Shaping a minibinder against a fungal BTB domain

The starting design was an 89-residue minibinder that laid a sheet and a helix against its target, the BTB/POZ domain from Ceratobasidium sp. AG-Ba. All structures and binding changes here came from computer prediction, not from lab work.

The target sequence: MQSSSTPAPDAKASSSEDKSSSEFNADNEHKVHFYNDGNIVLNLQGRLFRVHKSVLSLHSRVFSDMFSLALPPSDAEDADEVQLHDDALKFARVLDALYKGM

The starting binder: DNNSNYGYAMIRLVYPDGTKEYVPVIAKTERELTEKSIRRAKRLLREKPAIEALVYTRWKGRLEPIALLKKGGEPEPPSVIQDIYERLN

The binder's fourth strand paired with the target's backbone at Glu81 and Gln83, while its sheet covered the target's Asp65, Met66 and Leu71. Its second helix set Val80, Ile81 and Ile84 against a hydrophobic patch that included the target's Phe63, Phe91 and Val94. This design was the current lead at the outset.

The first step was S4I+L63Y+I81Y. The binder's Ser4 had no steady contact, Leu63 touched the target's Val82, and Ile81 lay against its Asp86, Lys90, Phe91 and Val94. The predicted effect was unfavorable. Tyr63 reached more of the target, including Met66 and Phe67, but Tyr81 lost Phe91. Extra bulk may have fitted poorly, though no replacement was tested alone.

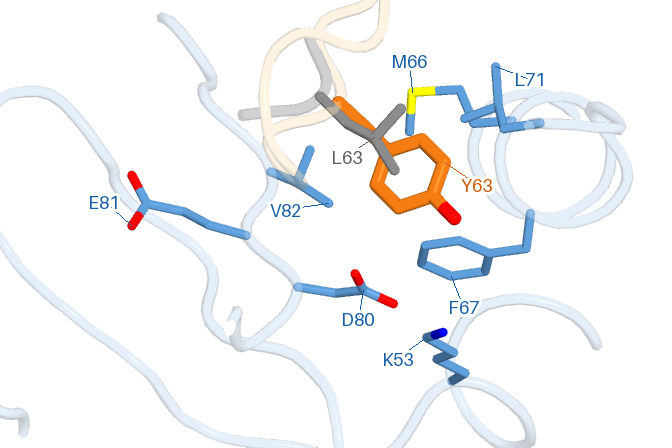
L63Y is shown near the target's Met66, Phe67 and Val82, with the old side chain gray, the new one orange and target residues blue. Only one of the repeated predictions is pictured each time, with dashes for its possible hydrogen bonds; the description keeps to bonds found in a majority of the models.

Next came Y8L+D83H. The binder's Tyr8 rested on the target's Pro72, and Asp83 hydrogen-bonded to its Ser60 and the backbone of Arg61 and Val62. With these made, the binder was predicted to bind worse. Leu8 touched the target's Leu71 instead, and His83 kept only a contact with Val62. The lost hydrogen bonds were a plausible cause.

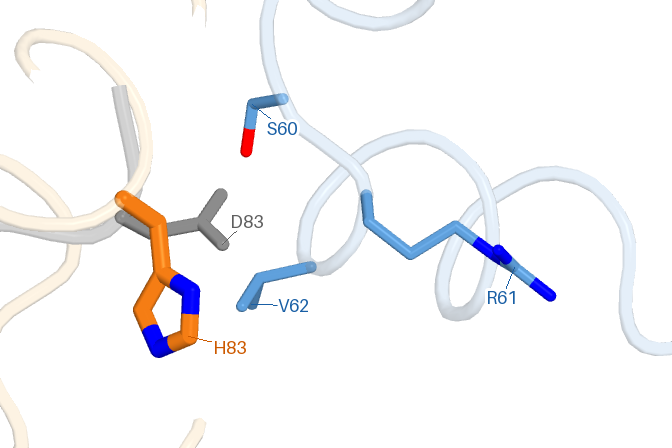
D83H is shown with the target's Ser60, Arg61 and Val62.

Y8I then replaced that same tyrosine over the target's Pro72. The modelled binder gripped more tightly, and this variant became the current lead. Ile8 made no steady contact, but the binder's Arg58 and Gly61 gained hydrogen bonds to the target's backbone at Glu77 and Asp80. Any benefit was probably indirect.

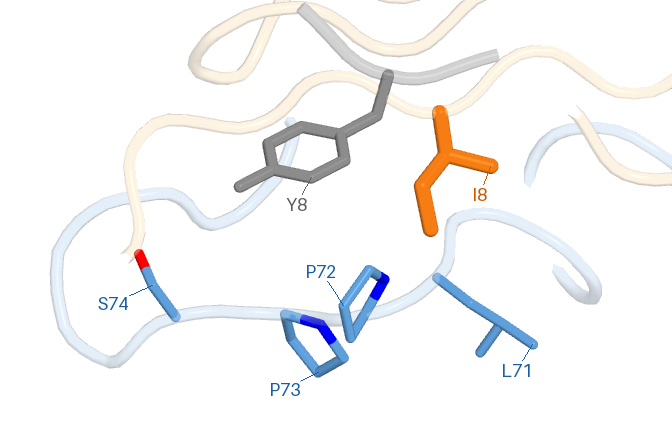
Y8I is shown beside the target's Leu71 through Ser74.

V80I+I84N changed the binder's helix, where Val80 touched the target's Val62, Phe63, Leu84 and Phe91, and Ile84 its Ser60, Val94 and Leu98. The predicted interaction suffered badly. The binder adopted a different pose, with neither new residue in steady contact. Crowding at position 80, a polar amide on the hydrophobic patch, or both could have been responsible.

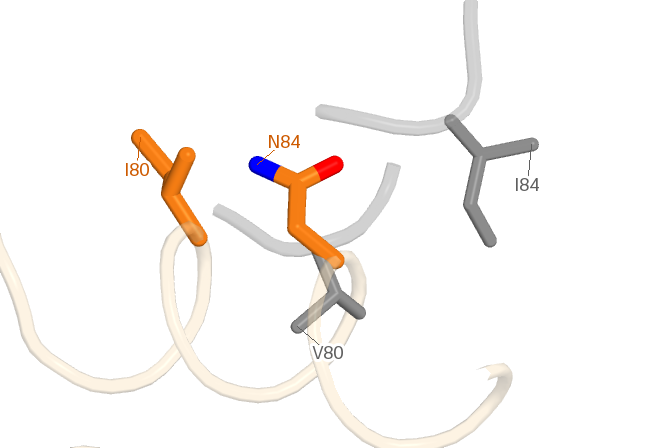
V80I+I84N is shown with the old binder laid onto the new pose and no target residue close enough to draw.

D83H alone replaced the aspartate bonded to the target's Ser60, Arg61 and Val62. It weakened predicted binding. Histidine again touched only Val62, and the binder's Ile84 lost the target's Leu98. A small carboxylate can accept hydrogen bonds from a serine and neighboring backbone amides at once, which a ring probably could not match.

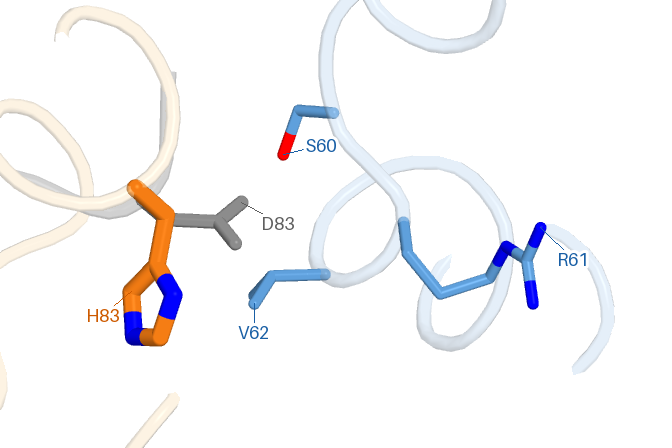
D83H is shown against the target's Ser60, Arg61 and Val62.

In K60P+L63I, the binder's Lys60 had only grazed the target's Glu77, while Leu63 lay against its Met66, Phe67, Ala79 and Val82. The computed effect was strongly unfavorable. Ile63 kept the strand pairing but traded that packing for the target's Asp80, and the bonds gained with Y8I disappeared. Either the altered side-chain shape or a loop stiffened by proline might explain it.

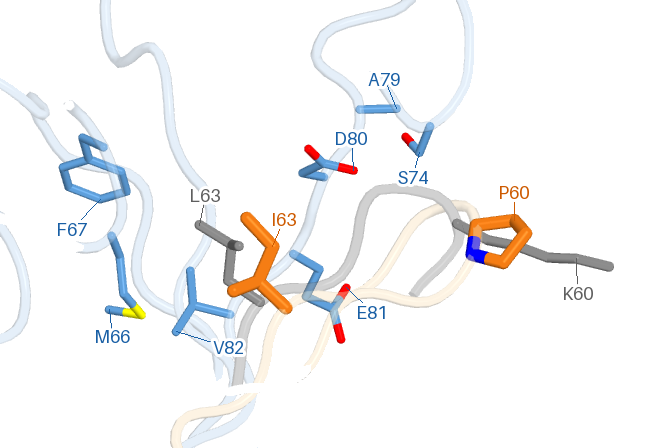
K60P+L63I is shown with the target's Met66, Phe67, Ser74, Asp80 and Val82.

The next step was Y56F+P78V. The binder's Tyr56 covered the target's Asp65, Met66 and Leu69, and Pro78 brushed its Asp86. The binder was now expected to bind better, and both replacements joined the current lead. Phe56 kept the same partners, while Val78 reached the target's Val62. The hydroxyl seemed dispensable and the added hydrophobic contact useful, but the credit could not be divided.

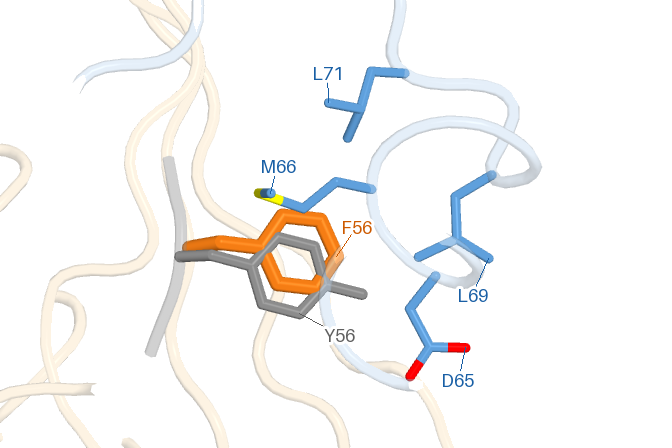
Y56F is shown with the target's Asp65, Met66, Leu69 and Leu71.

P65Q+I84K replaced the binder's Pro65, nestled against the target's Val62, Met66 and Leu84, and Ile84, against its Ser60 and Val94. The predicted grip was far looser. No reliable bound arrangement emerged. Both replacements brought polar groups to largely hydrophobic sites, where shedding water was probably costly.

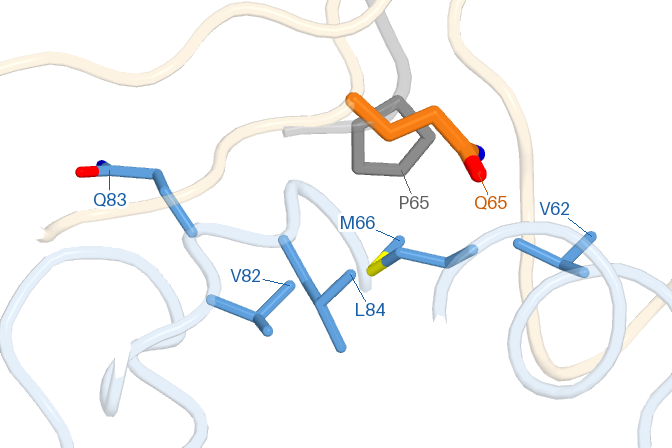
P65Q is shown with the target's Val62, Met66 and Leu84.

F56L exchanged the binder's ring over the target's Asp65, Met66 and Leu69 for a leucine. The modelled interaction suffered severely, and the binder could not be placed with confidence. Since tyrosine and phenylalanine had both served, this site seemed to need a broad aromatic face.

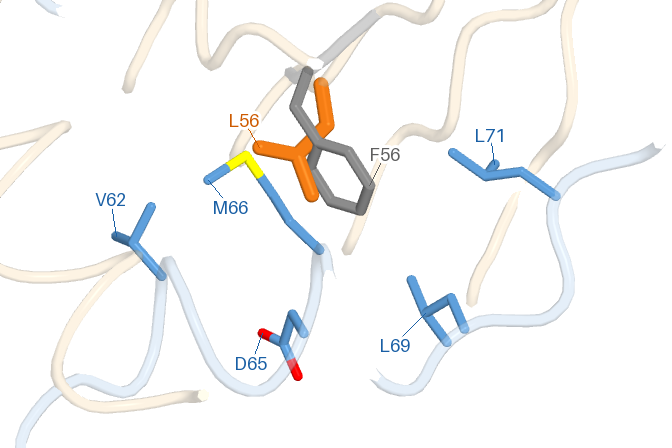
F56L is laid onto the earlier design's pose beside the target's Asp65, Met66 and Leu69.

I8M revisited the binder's Ile8, which in the current lead touched the target's Pro72. It had essentially no effect on predicted binding and was not kept. Met8 found no steady partner, suggesting that this contact mattered little.

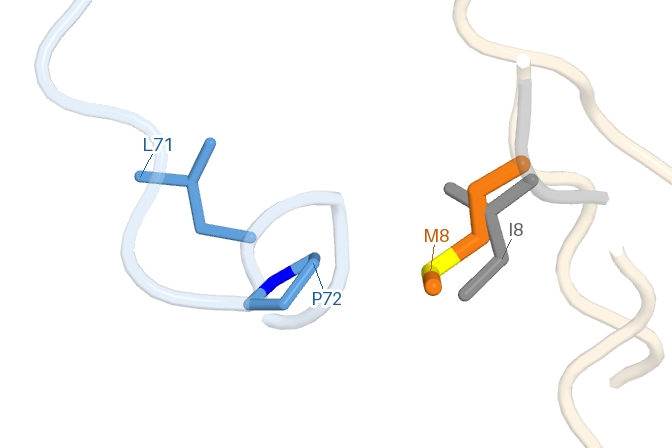
I8M is shown near the target's Leu71 and Pro72.

Then came L54V+E64D+R87Y. The binder's Leu54 touched the target's Val62, Glu64 hydrogen-bonded to its His85, and Arg87 lay against its His59 and Ser60, near the like-charged Arg61. The prediction was unfavorable. Asp64 kept the hydrogen bond and Tyr87 touched the target's His59 and Arg61, but the shorter Val54 lost contact. That gap may have outweighed any relief from charge repulsion.

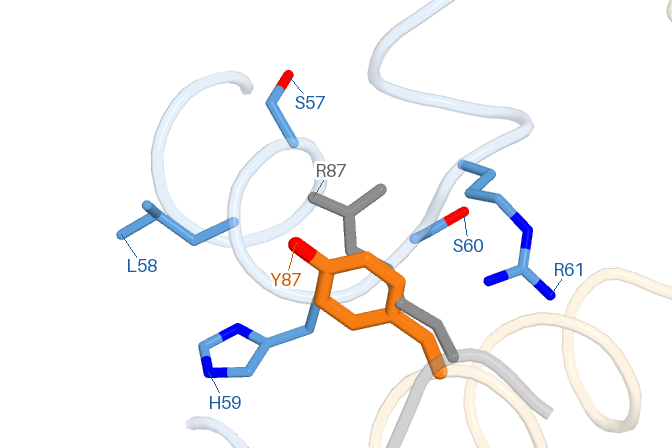
R87Y is shown with the target's His59, Ser60 and Arg61.

K60D+S79I+R87Y changed that same arginine together with the binder's Lys60, which had no steady partner, and Ser79, which hydrogen-bonded to the target's Asp86. This variant was predicted to bind much worse. No trustworthy pose was found. Isoleucine could not supply the serine's hydroxyl, and Asp60 brought negative charge toward an acidic stretch of the target, but the causes could not be separated.

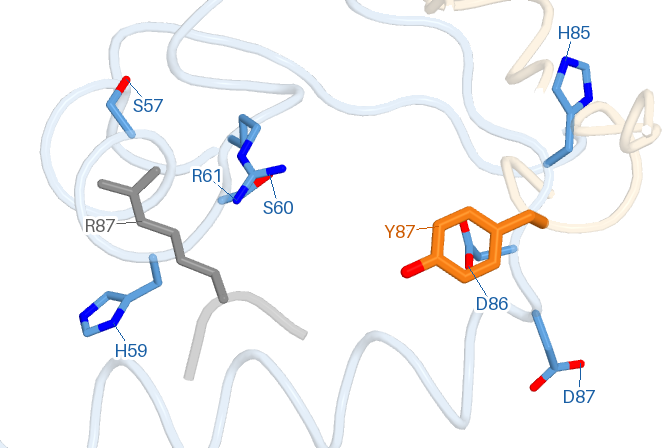
R87Y is laid onto the earlier design's pose near the target's His59, Ser60 and Arg61.

V80P replaced the binder's valine that touched the target's Phe63, Leu84 and Phe91 and bonded through its backbone to Asp86. The computed grip loosened. Pro80 kept some packing but lost Phe91, and the backbone bonds from positions 80 and 81 to Asp86 both vanished. Proline has no amide hydrogen, so it probably disrupted the way this aspartate capped the binder's helix.

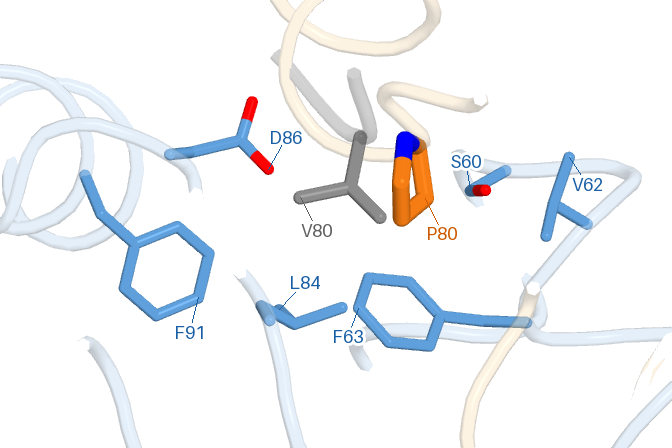
V80P is shown with the target's Phe63, Leu84, Asp86 and Phe91.

V80Y put a tyrosine at that same site among the target's Phe63, Leu84, Asp86 and Phe91. The predicted interaction suffered greatly, leaving no dependable pose. The pocket was probably too tight for the ring, which would also fit the earlier result involving isoleucine.

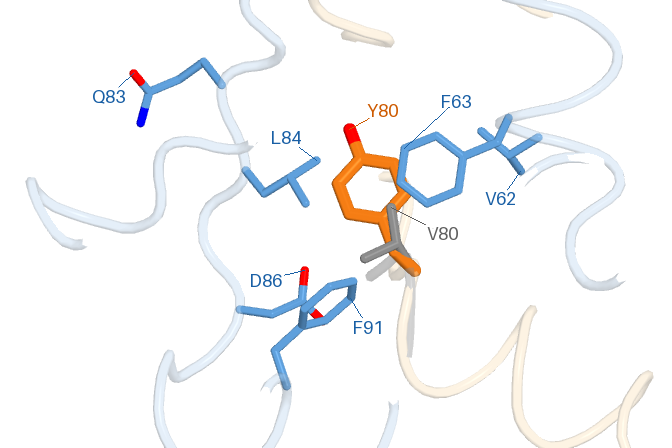
V80Y is shown with the target's Val62, Phe63, Leu84 and Phe91.

R62H changed a binder arginine resting on the target's Gln83. It left predicted binding about the same and was not adopted. His62 added a hydrogen bond to Gln83, while the binder's Leu63 lost the target's Met66, so the changes may have offset each other.

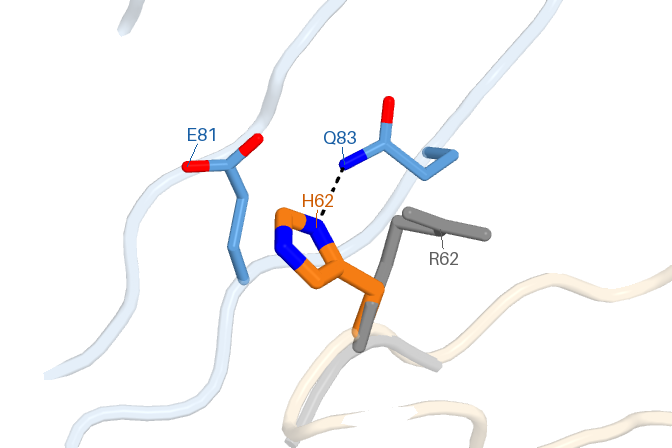
R62H is shown with the target's Glu81 and Gln83.

G61F replaced a binder glycine whose backbone bonded to the target's Asp80. No appreciable effect was predicted, and the current lead stood. Phe61 bonded to the backbone of the target's Glu81 instead, and its ring found no steady packing. This position seemed to work through its main chain.

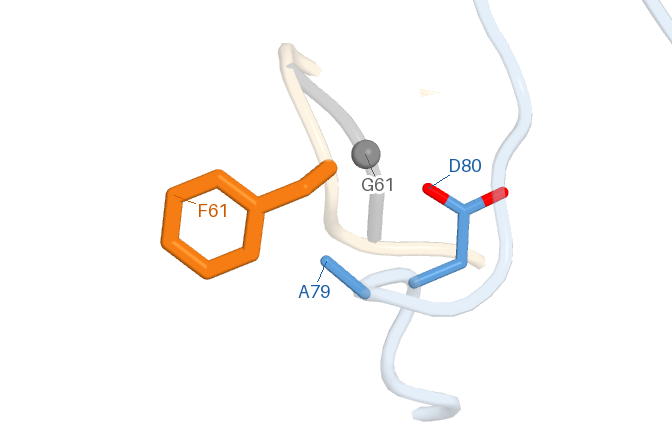
G61F is shown beside the target's Ala79 and Asp80.

In I8Y+M10Q+R12S, the binder's Ile8 had touched the target's Pro72 and Met10 its Leu71, while Arg12 formed a salt bridge with its Asp65 but sat near its Arg61. With these made, the binder was predicted to bind better, and it became the current lead. Tyr8 rested on Pro72, Gln10 and Ser12 only skimmed the target, and the binder's Lys20 settled against the target's Asp65. Removing an arginine near another may have helped, but the contacts did not clearly explain the gain.

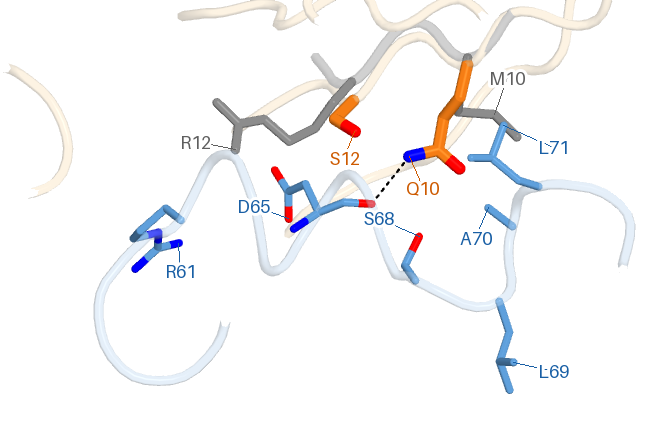
M10Q and R12S are shown with the target's Arg61, Asp65, Ala70 and Leu71.

That design was the best overall, with a confidently modelled interface and far better predicted binding than the start. Position 8 had returned to tyrosine, leaving M10Q+R12S+Y56F+P78V as the net change.

The final binder: DNNSNYGYAQISLVYPDGTKEYVPVIAKTERELTEKSIRRAKRLLREKPAIEALVFTRWKGRLEPIALLKKGGEPEPVSVIQDIYERLN

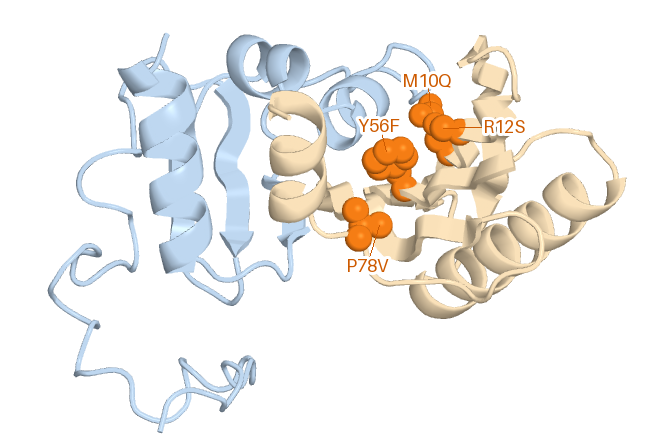
The final complex is shown with the target pale blue, the binder pale orange and the side chains that differ from the start as orange spheres.

For this target, the predictions favored a binder with a compact valine at 80 in the hydrophobic pocket, an aromatic ring at 56 over the target's Met66, and an aspartate at 83 bonded to the target's Ser60 and adjoining backbone. Binder positions 79 to 81 fared best with their hydrogen bonds to the target's Asp86 intact. Less certainly, because they were changed only in combinations, the predictions favored the binder's hydrophobic Leu54, Leu63, Pro65, Val78, Ile81 and Ile84, with its fourth strand paired to the target's. Binder positions 8, 61 and 62 appeared tolerant. They argued against bulk or proline at 80, leucine at 56, histidine at 83, and probably polar side chains at 65 or 84.